Nanobody edits against a Bacillaceae glutaredoxin domain-containing protein

This site on a glutaredoxin domain-containing protein from Bacillaceae posed a problem of mixed chemistry. Hydrophobic side chains lay among glutamates, basic residues and exposed backbone, so a binder had to cover nonpolar surface while accommodating polar groups that are costly to remove from water.

Target sequence: MGDHEVIVYTSENSSQCEKLLDQLSQWDINYKQCNVTEYKEYLNELQEAGIYGTPATFVDERVVLGTQLNKIKQALGIADQYQSYMSFDR

Starting nanobody sequence: EVQLLESGGGEVQPGGSLRLSCAASGFTVSTSIMSWYRQAPGKQREWVSTIINDGTTLYAESVKGRFTISRDNAKNTLYLQMSSLRAEDTAVYYCAKFRFSLSSKKEMTYSWGQGTLVTVKP

Predicted complex (target, then binder):
Amino acid sequence: MGDHEVIVYTSENSSQCEKLLDQLSQWDINYKQCNVTEYKEYLNELQEAGIYGTPATFVDERVVLGTQLNKIKQALGIADQYQSYMSFDR
Amino acid sequence: EVQLLESGGGEVQPGGSLRLSCAASGFTVSTSIMSWYRQAPGKQREWVSTIINDGTTLYAESVKGRFTISRDNAKNTLYLQMSSLRAEDTAVYYCAKFRFSLSSKKEMTYSWGQGTLVTVKP
């Protein structure tokens, strides 16, 4: 299986979280969303790991904090955006 | 199988320094979320510091500026350098590896070492 386990901890009313989820959808990534605003137990899970911000994206057992989309892309094994951009020419 | 073996604990005077080590096997420290926790007598276990897979370090406010988490990828070992130690730092210190469990109500779980005792005595 080439699938990754992807879990995203998010807050409501966060443009950073919305942007990240939109990008994951554009990449056609299956993910589980853990809404820390709606469910306090998810907030507690993050804080027990010392993570006090959202979004936090877990790919398998790796984590990417914030909207570092290139790091998420690399963790998922998706082609580098820089390489696609370098191919863009006349 | 994941194994974590802490060492480096001992008795130290206030203001002193110690370095804790956590030798790991069954996984790669440099690609994992690794943490230190501590538990003082009669208190709940509390988070101390975390290093994530990209090397970003996080600290509890009570230890910020005094403790440094690091790792040695060649030795597959996690460290906690403690300085300016205070009586309130007296505790058993635990190394922990972050894990996920999709079959439980709690998505985040940990593999724990057995701990190493740090005692700060006058």
């Amino acid at each position: 299986m080439g699938d990754h386990e992807v879990i995203v901890y998010t807050s409501e009313n966060s443009s950073q979280c919305e942007k990240l989820l939109d990008q994951l959808s554009q990449w056609d990534i299956n993910y589980k969303q853990c809404n820390v605003t709606e469910y306090k137990e998810y907030l507690n899970e993050l804080q027990e790991a010392g993570i006090y911000g959202t979004p936090a994206t877990f790919v398998d057992e790796r984590v990417v904090l914030g909207t570092q989309l290139n790091k998420i892309k690399q963790a998922l094994g998706i082609a580098d955006q820089y390489q696609s951009y370098m191919s863009f020419d006349r | 199988e994941v194994q974590l073996l802490e060492s480096g604990g001992g008795e130290v005077q206030p203001g002193g320094s110690l370095r804790l080590s956590c030798a790991a096997s069954g996984f790669t420290v440099s690609t994992s979320i690794m943490s230190w926790y501590r538990q003082a007598p009669g208190k709940q276990r509390e988070w101390v510091s975390t290093i994530i897979n990209d090397g970003t370090t996080l600290y509890a406010e009570s230890v910020k500026g005094r403790f440094t988490i690091s790792r040695d990828n060649a030795k597959n070992t996690l460290y906690l350098q403690m300085s300016s130690l205070r009586a309130e730092d007296t505790a058993v210190y635990y190394c922990a590896k972050f894990r996920f469990s999709l079959s439980s109500k709690k998505e985040m779980t940990y593999s724990w070492g057995q701990g190493t005792l740090v005692t700060v005595k006058p």

All structures and outcomes here were predicted computationally, and none was tested by experiment. Each design was made from and compared with the parent sequence, meaning the best one up to that point.

The first design combined N53V in CDR2 with L102K in CDR3 and was predicted to bind far more weakly. Binder N53 had rested against target R62 and hydrogen bonded to the backbone of V63, while binder L102 had covered target E5 and I7. The variant could not be placed reliably. Losing an amide or bringing a charge near I7 could each have been responsible.

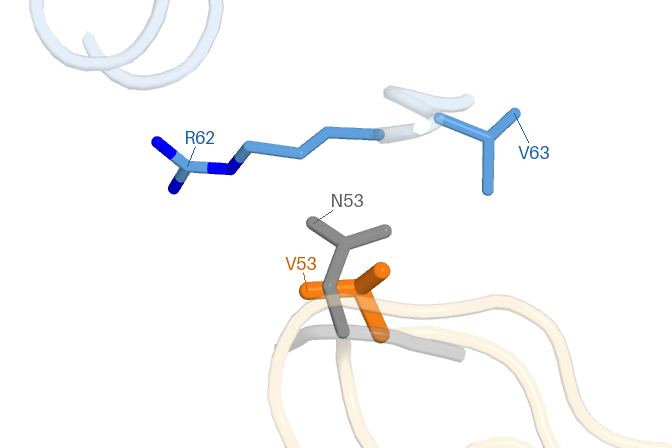
N53V is shown by target R62 and V63, with the old side chain gray, the new one orange and target residues blue. The close-ups each come from a single predicted structure, whose polar contacts are dashed; the description keeps to bonds found in a majority of the models.

The CDR3 edits F98V and E107N were predicted to strengthen binding greatly. Binder V98 gave up the contact with target F58, and binder K106 left target E45 and E48. At binder position 107, a salt bridge to target K32 gave way to packing against I7 and hydrogen bonds to Y9, K32 and E45. A neutral amide can both donate and accept hydrogen bonds, which may have suited this mixed patch, although neither edit was tried alone. Both were carried forward.

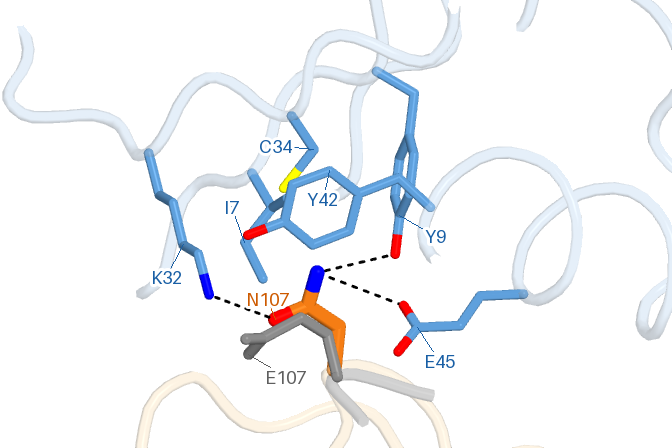
E107N is shown with target I7, Y9, K32 and E45.

Pairing L58N in CDR2 with Y110F in CDR3 was predicted to weaken binding. Both positions had only grazed the target. Binder N58 now hydrogen bonded to the backbone of target G50 and met Y52, and binder F110 lay against target E48. Framework W47 lost its contact with target A49, but the contacts gave no clear explanation.

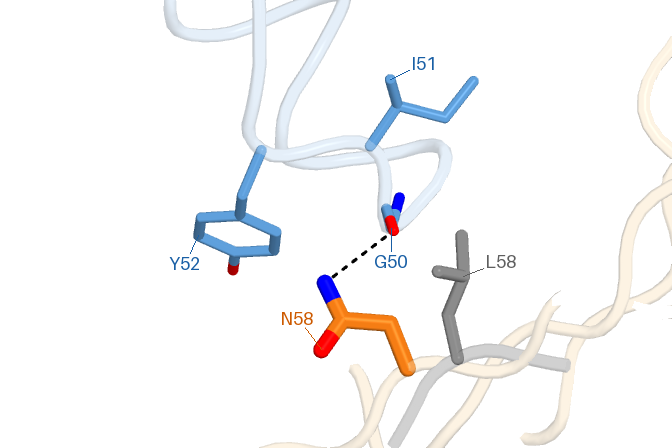
L58N is shown with target G50, I51 and Y52.

With F100Y and M108Y in CDR3, the nanobody was predicted to bind much more weakly. Binder M108 had lain among target Y9, E45, L46 and F58. Its replacement reached only E45 and E48, while binder Y100 extended from target F58 to Y9, A49 and the backbone of E45. Rigid, hydroxyl-bearing rings may have fitted this largely nonpolar patch less well.

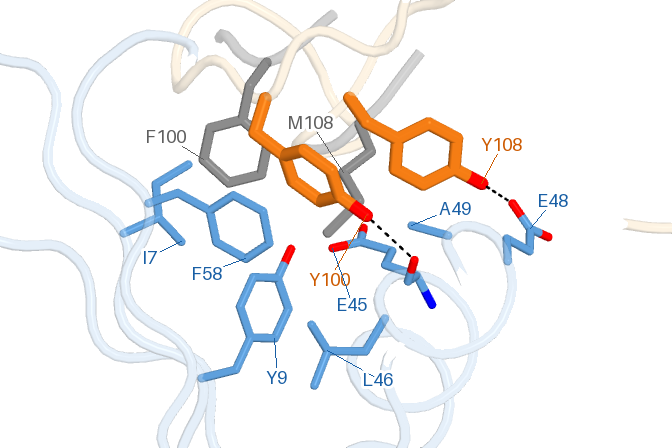
F100Y and M108Y are shown with target Y9, E45, L46, E48 and F58.

N53Q in CDR2 and R99V in CDR3 were together predicted to be advantageous. Binder Q53 kept the contacts with target R62 and V63 and added a hydrogen bond to the backbone of E61, plausibly through its longer reach. Binder R99 had only brushed target E61, and V99 made no lasting contact. Binder F100 also gained target D60, and binder Y110 settled against target E48. Both edits entered the parent sequence.

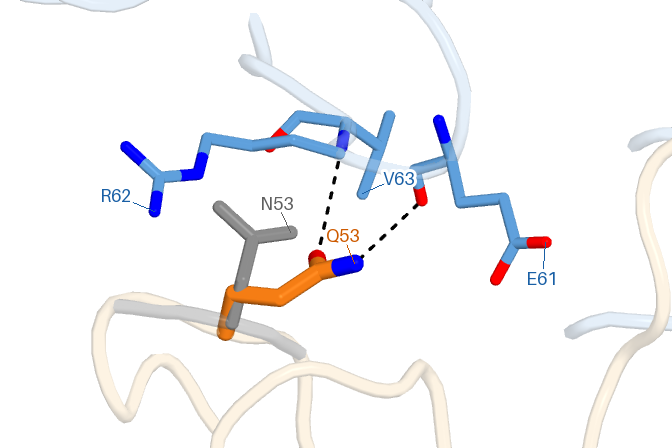
N53Q is shown with target E61, R62 and V63.

A design carrying I33L in CDR1, Q53N, N107G and Y110K was predicted to leave binding about unchanged. Binder L33 loosened the packing against target F58 and V63, binder N53 lost the bond to target E61, and binder G107 let go of target I7, Y9 and E45. Possibly in compensation, binder K110 formed a salt bridge with target E48, and binder F100 shifted onto target Y9, E45 and L46. The edits were not kept.

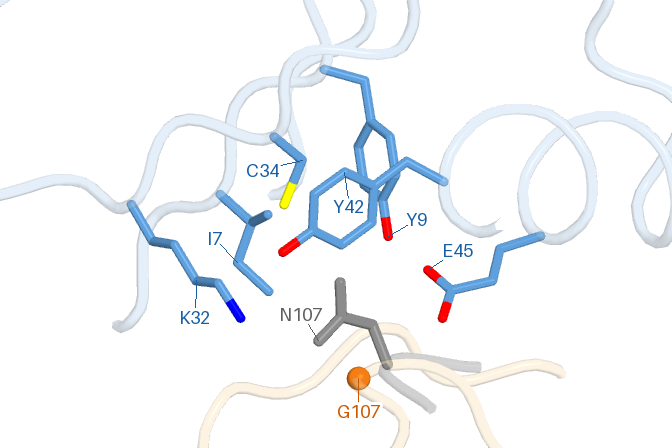
N107G is shown with target I7, Y9, K32 and E45.

Q53N with Y110Q was predicted to weaken binding sharply. The shorter binder N53 again missed the backbone of target E61. Binder Q110 still bonded to the backbone of target E48 but lost the tyrosine's packing there and its bond to A49. The salt bridge from binder K97 to target E61 also disappeared. Unlike the previous design, this one gained no contacts, which may explain the difference.

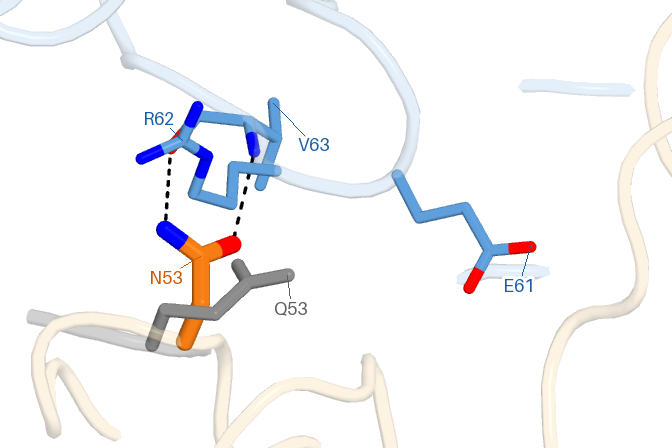
Q53N is shown with target E61, R62 and V63.

The CDR3 pair F100Y and Y110S was predicted to be damaging. Binder Y100 stayed on target F58 and bonded to the backbone of E61, but left I7 and D60. Binder S110 retained only a bond to the backbone of target E48. Binder W47 and T50 both lost target A49 as nearby hydrogen bonds rearranged, suggesting that new polar contacts did not repay the lost packing.

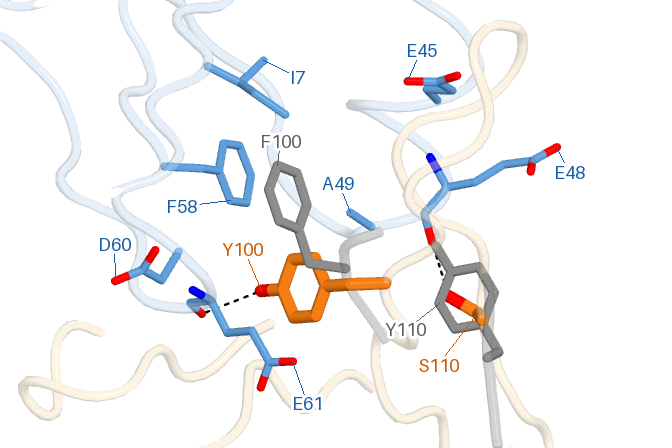
F100Y and Y110S are shown with target I7, E48, A49, F58 and E61.

The design with S103R, K105P, M108K and Y110Q, all in CDR3, was predicted to bind more tightly. Binder R103 formed salt bridges with target E5 and E61, where serine had made no stable contact, while binder K97 lost its bridge. Binder K108 left the methionine's place on target Y9, L46 and F58 to pair with E48, and binder F100 now covered that patch. Neither P105 nor Q110 of the binder held the target steadily. Matching positive charges to glutamates probably helped, though no edit was isolated. All four were carried forward.

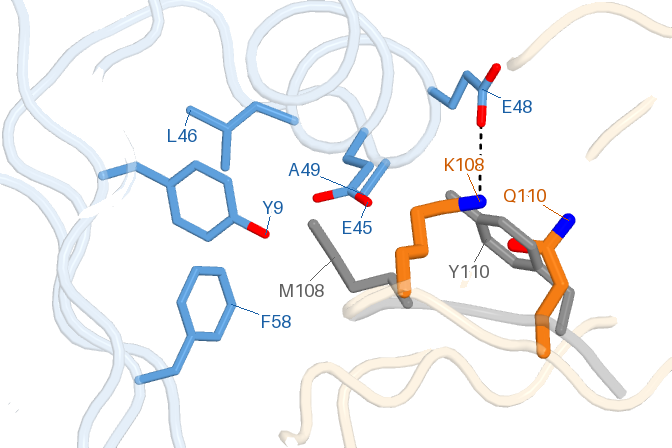
M108K and Y110Q are shown with target Y9, E45, L46, E48 and F58.

I33E with N107Q was predicted to be severely damaging. Binder I33 had covered target F58 and V63, and binder N107 had touched target I7 and bonded to Y9 and K32. No dependable model of the new complex emerged. Burying a carboxylate against hydrophobic residues near target E61 was a plausible cause, though the longer amide may also have mattered.

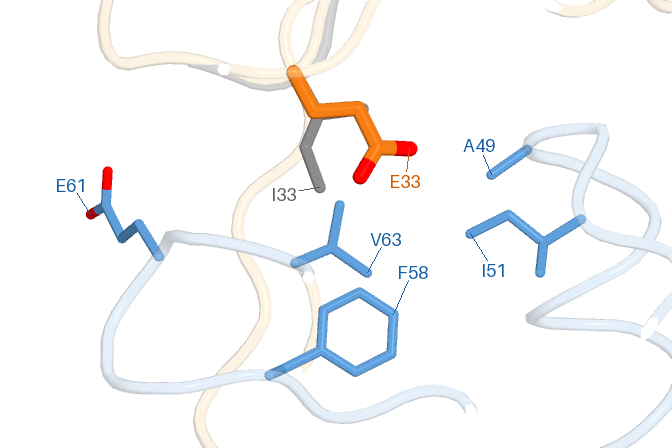
I33E, laid onto the parent's pose, is shown with target F58, E61 and V63.

Combining F100Y with N107S was predicted to weaken binding greatly. Binder Y100 gained a hydrogen bond to the backbone of target E45 but lost Y9 and A49. Binder S107 replaced the contacts with target I7, Y9 and K32 with a bond from its own backbone to E45. Binder R103 also left target E61. Poorer coverage around target Y9 may have contributed.

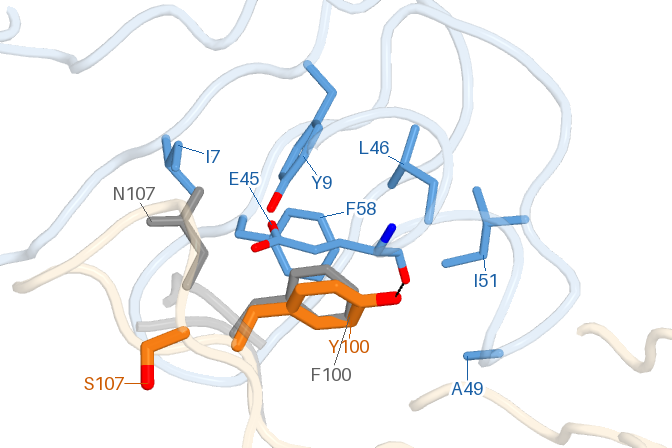
F100Y and N107S are shown with target I7, Y9, E45, L46 and F58.

A design with I33T, T50V in CDR2, V99R and F100H was predicted to bind far more weakly, and its position on the target was uncertain. In the parent sequence, binder I33 and F100 had shared target F58, binder V99 had touched target E61, and binder T50 had bonded to the backbone of target A49. Making the hydrophobic contacts more polar and removing the threonine hydroxyl were both possible causes.

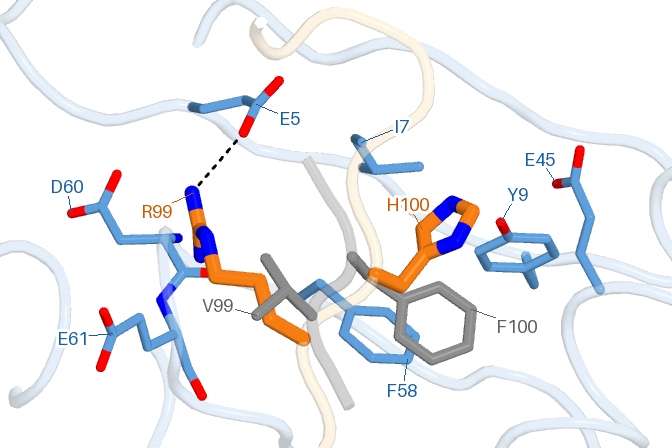
F100H and V99R are shown with target I7, Y9, F58 and E61.

I33L and T50E together were predicted to be highly damaging, leaving no trustworthy arrangement of the complex. Leucine at binder position 33 had been tolerated in another combination, so suspicion fell more on T50E. Glutamate could not donate the hydrogen bond that threonine had made to the backbone of target A49, and it brought negative charge toward an acidic helix.

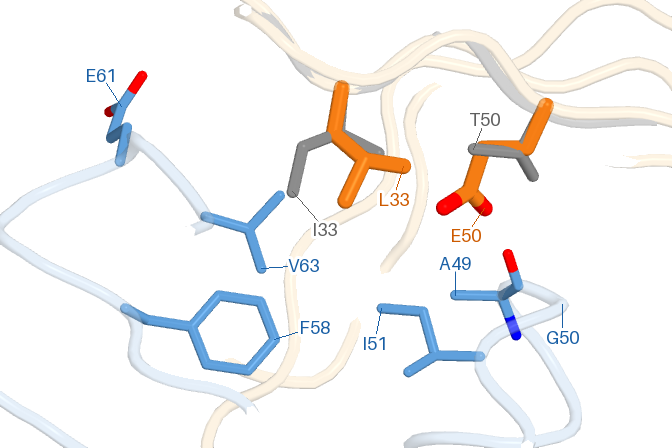
I33L and T50E, laid onto the parent's pose, are shown with target A49, G50, F58 and V63.

The combination of Q53N, R103S, P105G and N107P was predicted to weaken binding substantially. Binder N53 lost the backbone of target E61, and binder S103 could not replace the salt bridges to target E5 and E61. Binder P107 lay against target E45 without the bonds to Y9 and K32, while binder G105 only skimmed K32. The cost may have come from shedding polar contacts in several places at once.

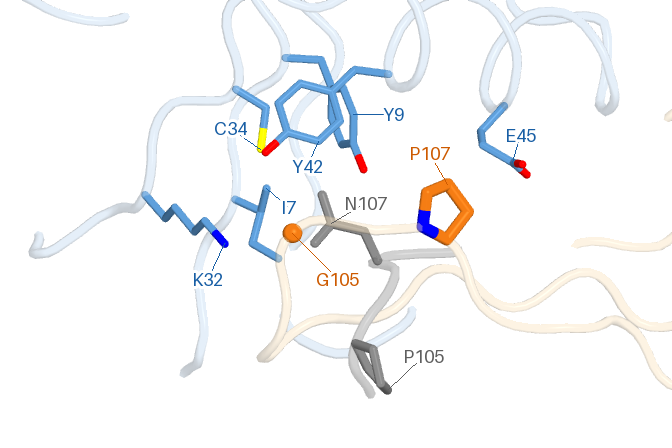
N107P and P105G are shown with target I7, Y9, K32 and E45.

With Q53L and L102Y, the nanobody was predicted to bind much more weakly. Binder Y102 reproduced leucine's contacts with target E5, I7 and K32, although neighboring R103 lost target E61. Binder L53 stayed against target R62 but had no amide for the backbone of E61 and V63. Those missing bonds seemed the likelier cause, despite polar contacts gained elsewhere.

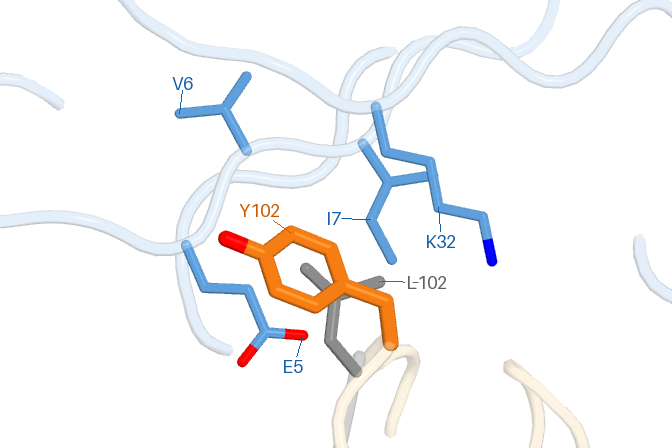
L102Y is shown with target E5, V6, I7 and K32.

The CDR3 edits L102H and K106Y were predicted to weaken binding. Binder H102 left target E5 and K32, kept I7, and reached F58 and Y9, hydrogen bonding to the latter. Binder K106 had been marginal, and Y106 found no regular partner. Binder F100 lost target Y9, and binder V99 and R103 lost target E61, suggesting an unfavorable shift of the loop.

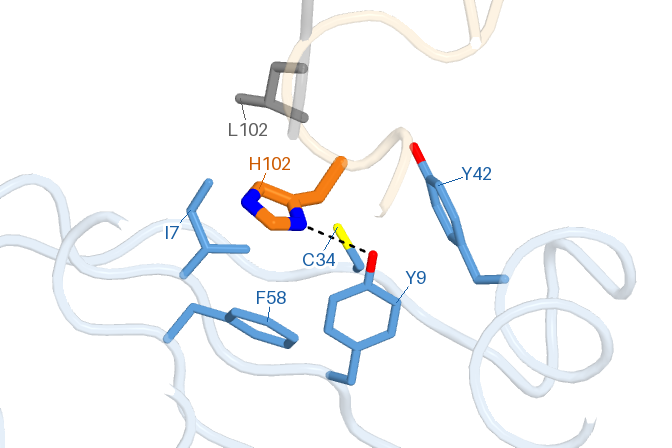
L102H is shown with target I7, Y9 and F58, with the parent binder laid onto the new pose.

S35F in CDR1 with Q53D was predicted to be very damaging. Binder F35 pressed against target A49, which serine had scarcely reached, and may have crowded binder F100, which lost target E45 and L46. Binder D53 formed a salt bridge with target R62 but gave up the backbone of E61 and V63. The new charge pair apparently did not offset these losses.

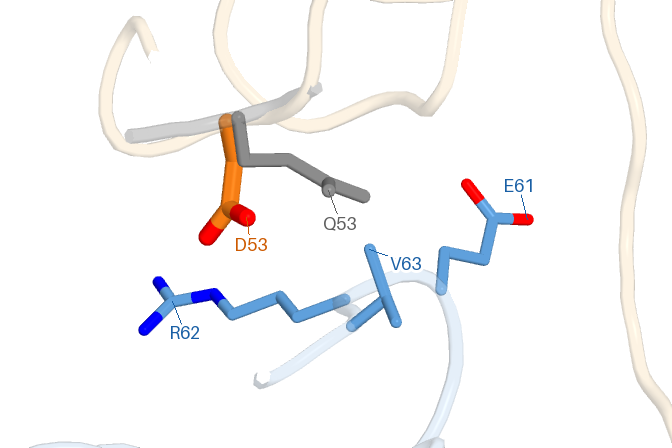
Q53D is shown with target E61, R62 and V63.

The design pairing I33K with K108R was predicted to bind far more weakly and could not be positioned with confidence. Arginine preserved the charge that binder K108 had offered target E48. Lysine at binder position 33 was the more drastic edit and the likelier cause, since it put a charge where isoleucine had covered target F58 and V63.

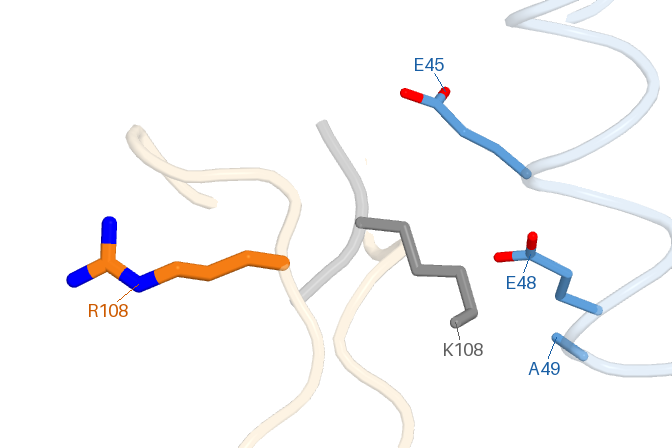
K108R, laid onto the parent's pose, is shown with target E45, E48 and A49.

L102F with K108S was predicted to weaken binding. Binder F102 kept leucine's contacts and added target V6, whereas binder S108 hardly reached target E45 and E48. Binder K106 and K97 took over salt bridges to target E48 and E61, respectively, but binder R103 lost its bridges to target E5 and E61. The substitute pairings may have been less favorable.

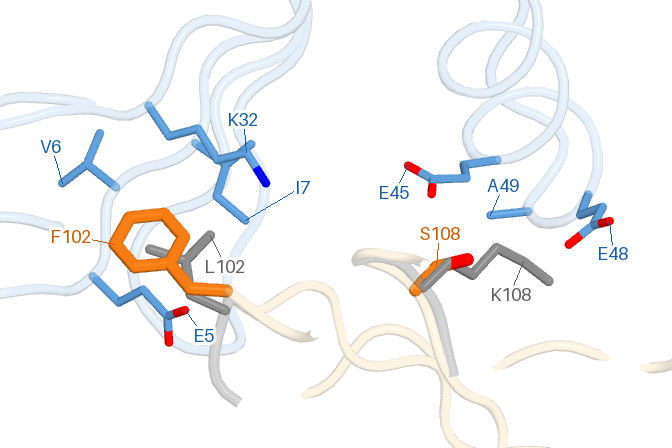
L102F and K108S are shown with target E5, V6, I7, E45 and E48.

The best design overall carried N53Q, F98V, R99V, S103R, K105P, E107N, M108K and Y110Q, and was predicted to bind far more tightly than the start, with a confidently modelled interface.

Final sequence: EVQLLESGGGEVQPGGSLRLSCAASGFTVSTSIMSWYRQAPGKQREWVSTIIQDGTTLYAESVKGRFTISRDNAKNTLYLQMSSLRAEDTAVYYCAKVVFSLRSPKNKTQSWGQGTLVTVKP

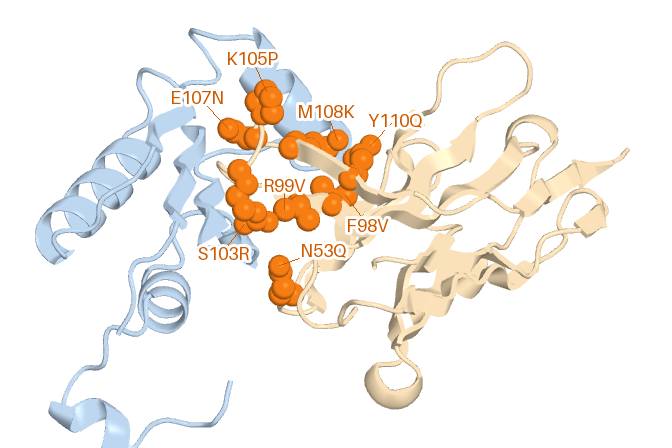
The final complex is shown with the target pale blue, the binder pale orange and side chains that differ from the start as orange spheres.

The predictions favored a hydrophobic center, with binder I33 on target F58 and V63, binder F100 among target Y9, L46, A49 and F58, and binder L102 beside target I7. Around it they favored neutral hydrogen-bonding side chains: binder Q53 for the backbone of target E61 and V63, binder T50 for the backbone of target A49, and binder N107 for target Y9 and K32. The favored charges were complementary, with binder R103 facing target E5 and E61 and binder K108 facing target E48. Binder Y37, W47, I52 and D54 also contacted the target but were never varied.

The predictions disfavored designs with polar or charged residues at binder position 33, tyrosine or histidine at 100, acidic residues at 50 or 53, or aliphatic residues at 53. Because edits always came in groups, these preferences were inferences. Added hydrogen bonds or salt bridges often failed to improve predicted binding when existing packing or bonds to the target backbone were lost.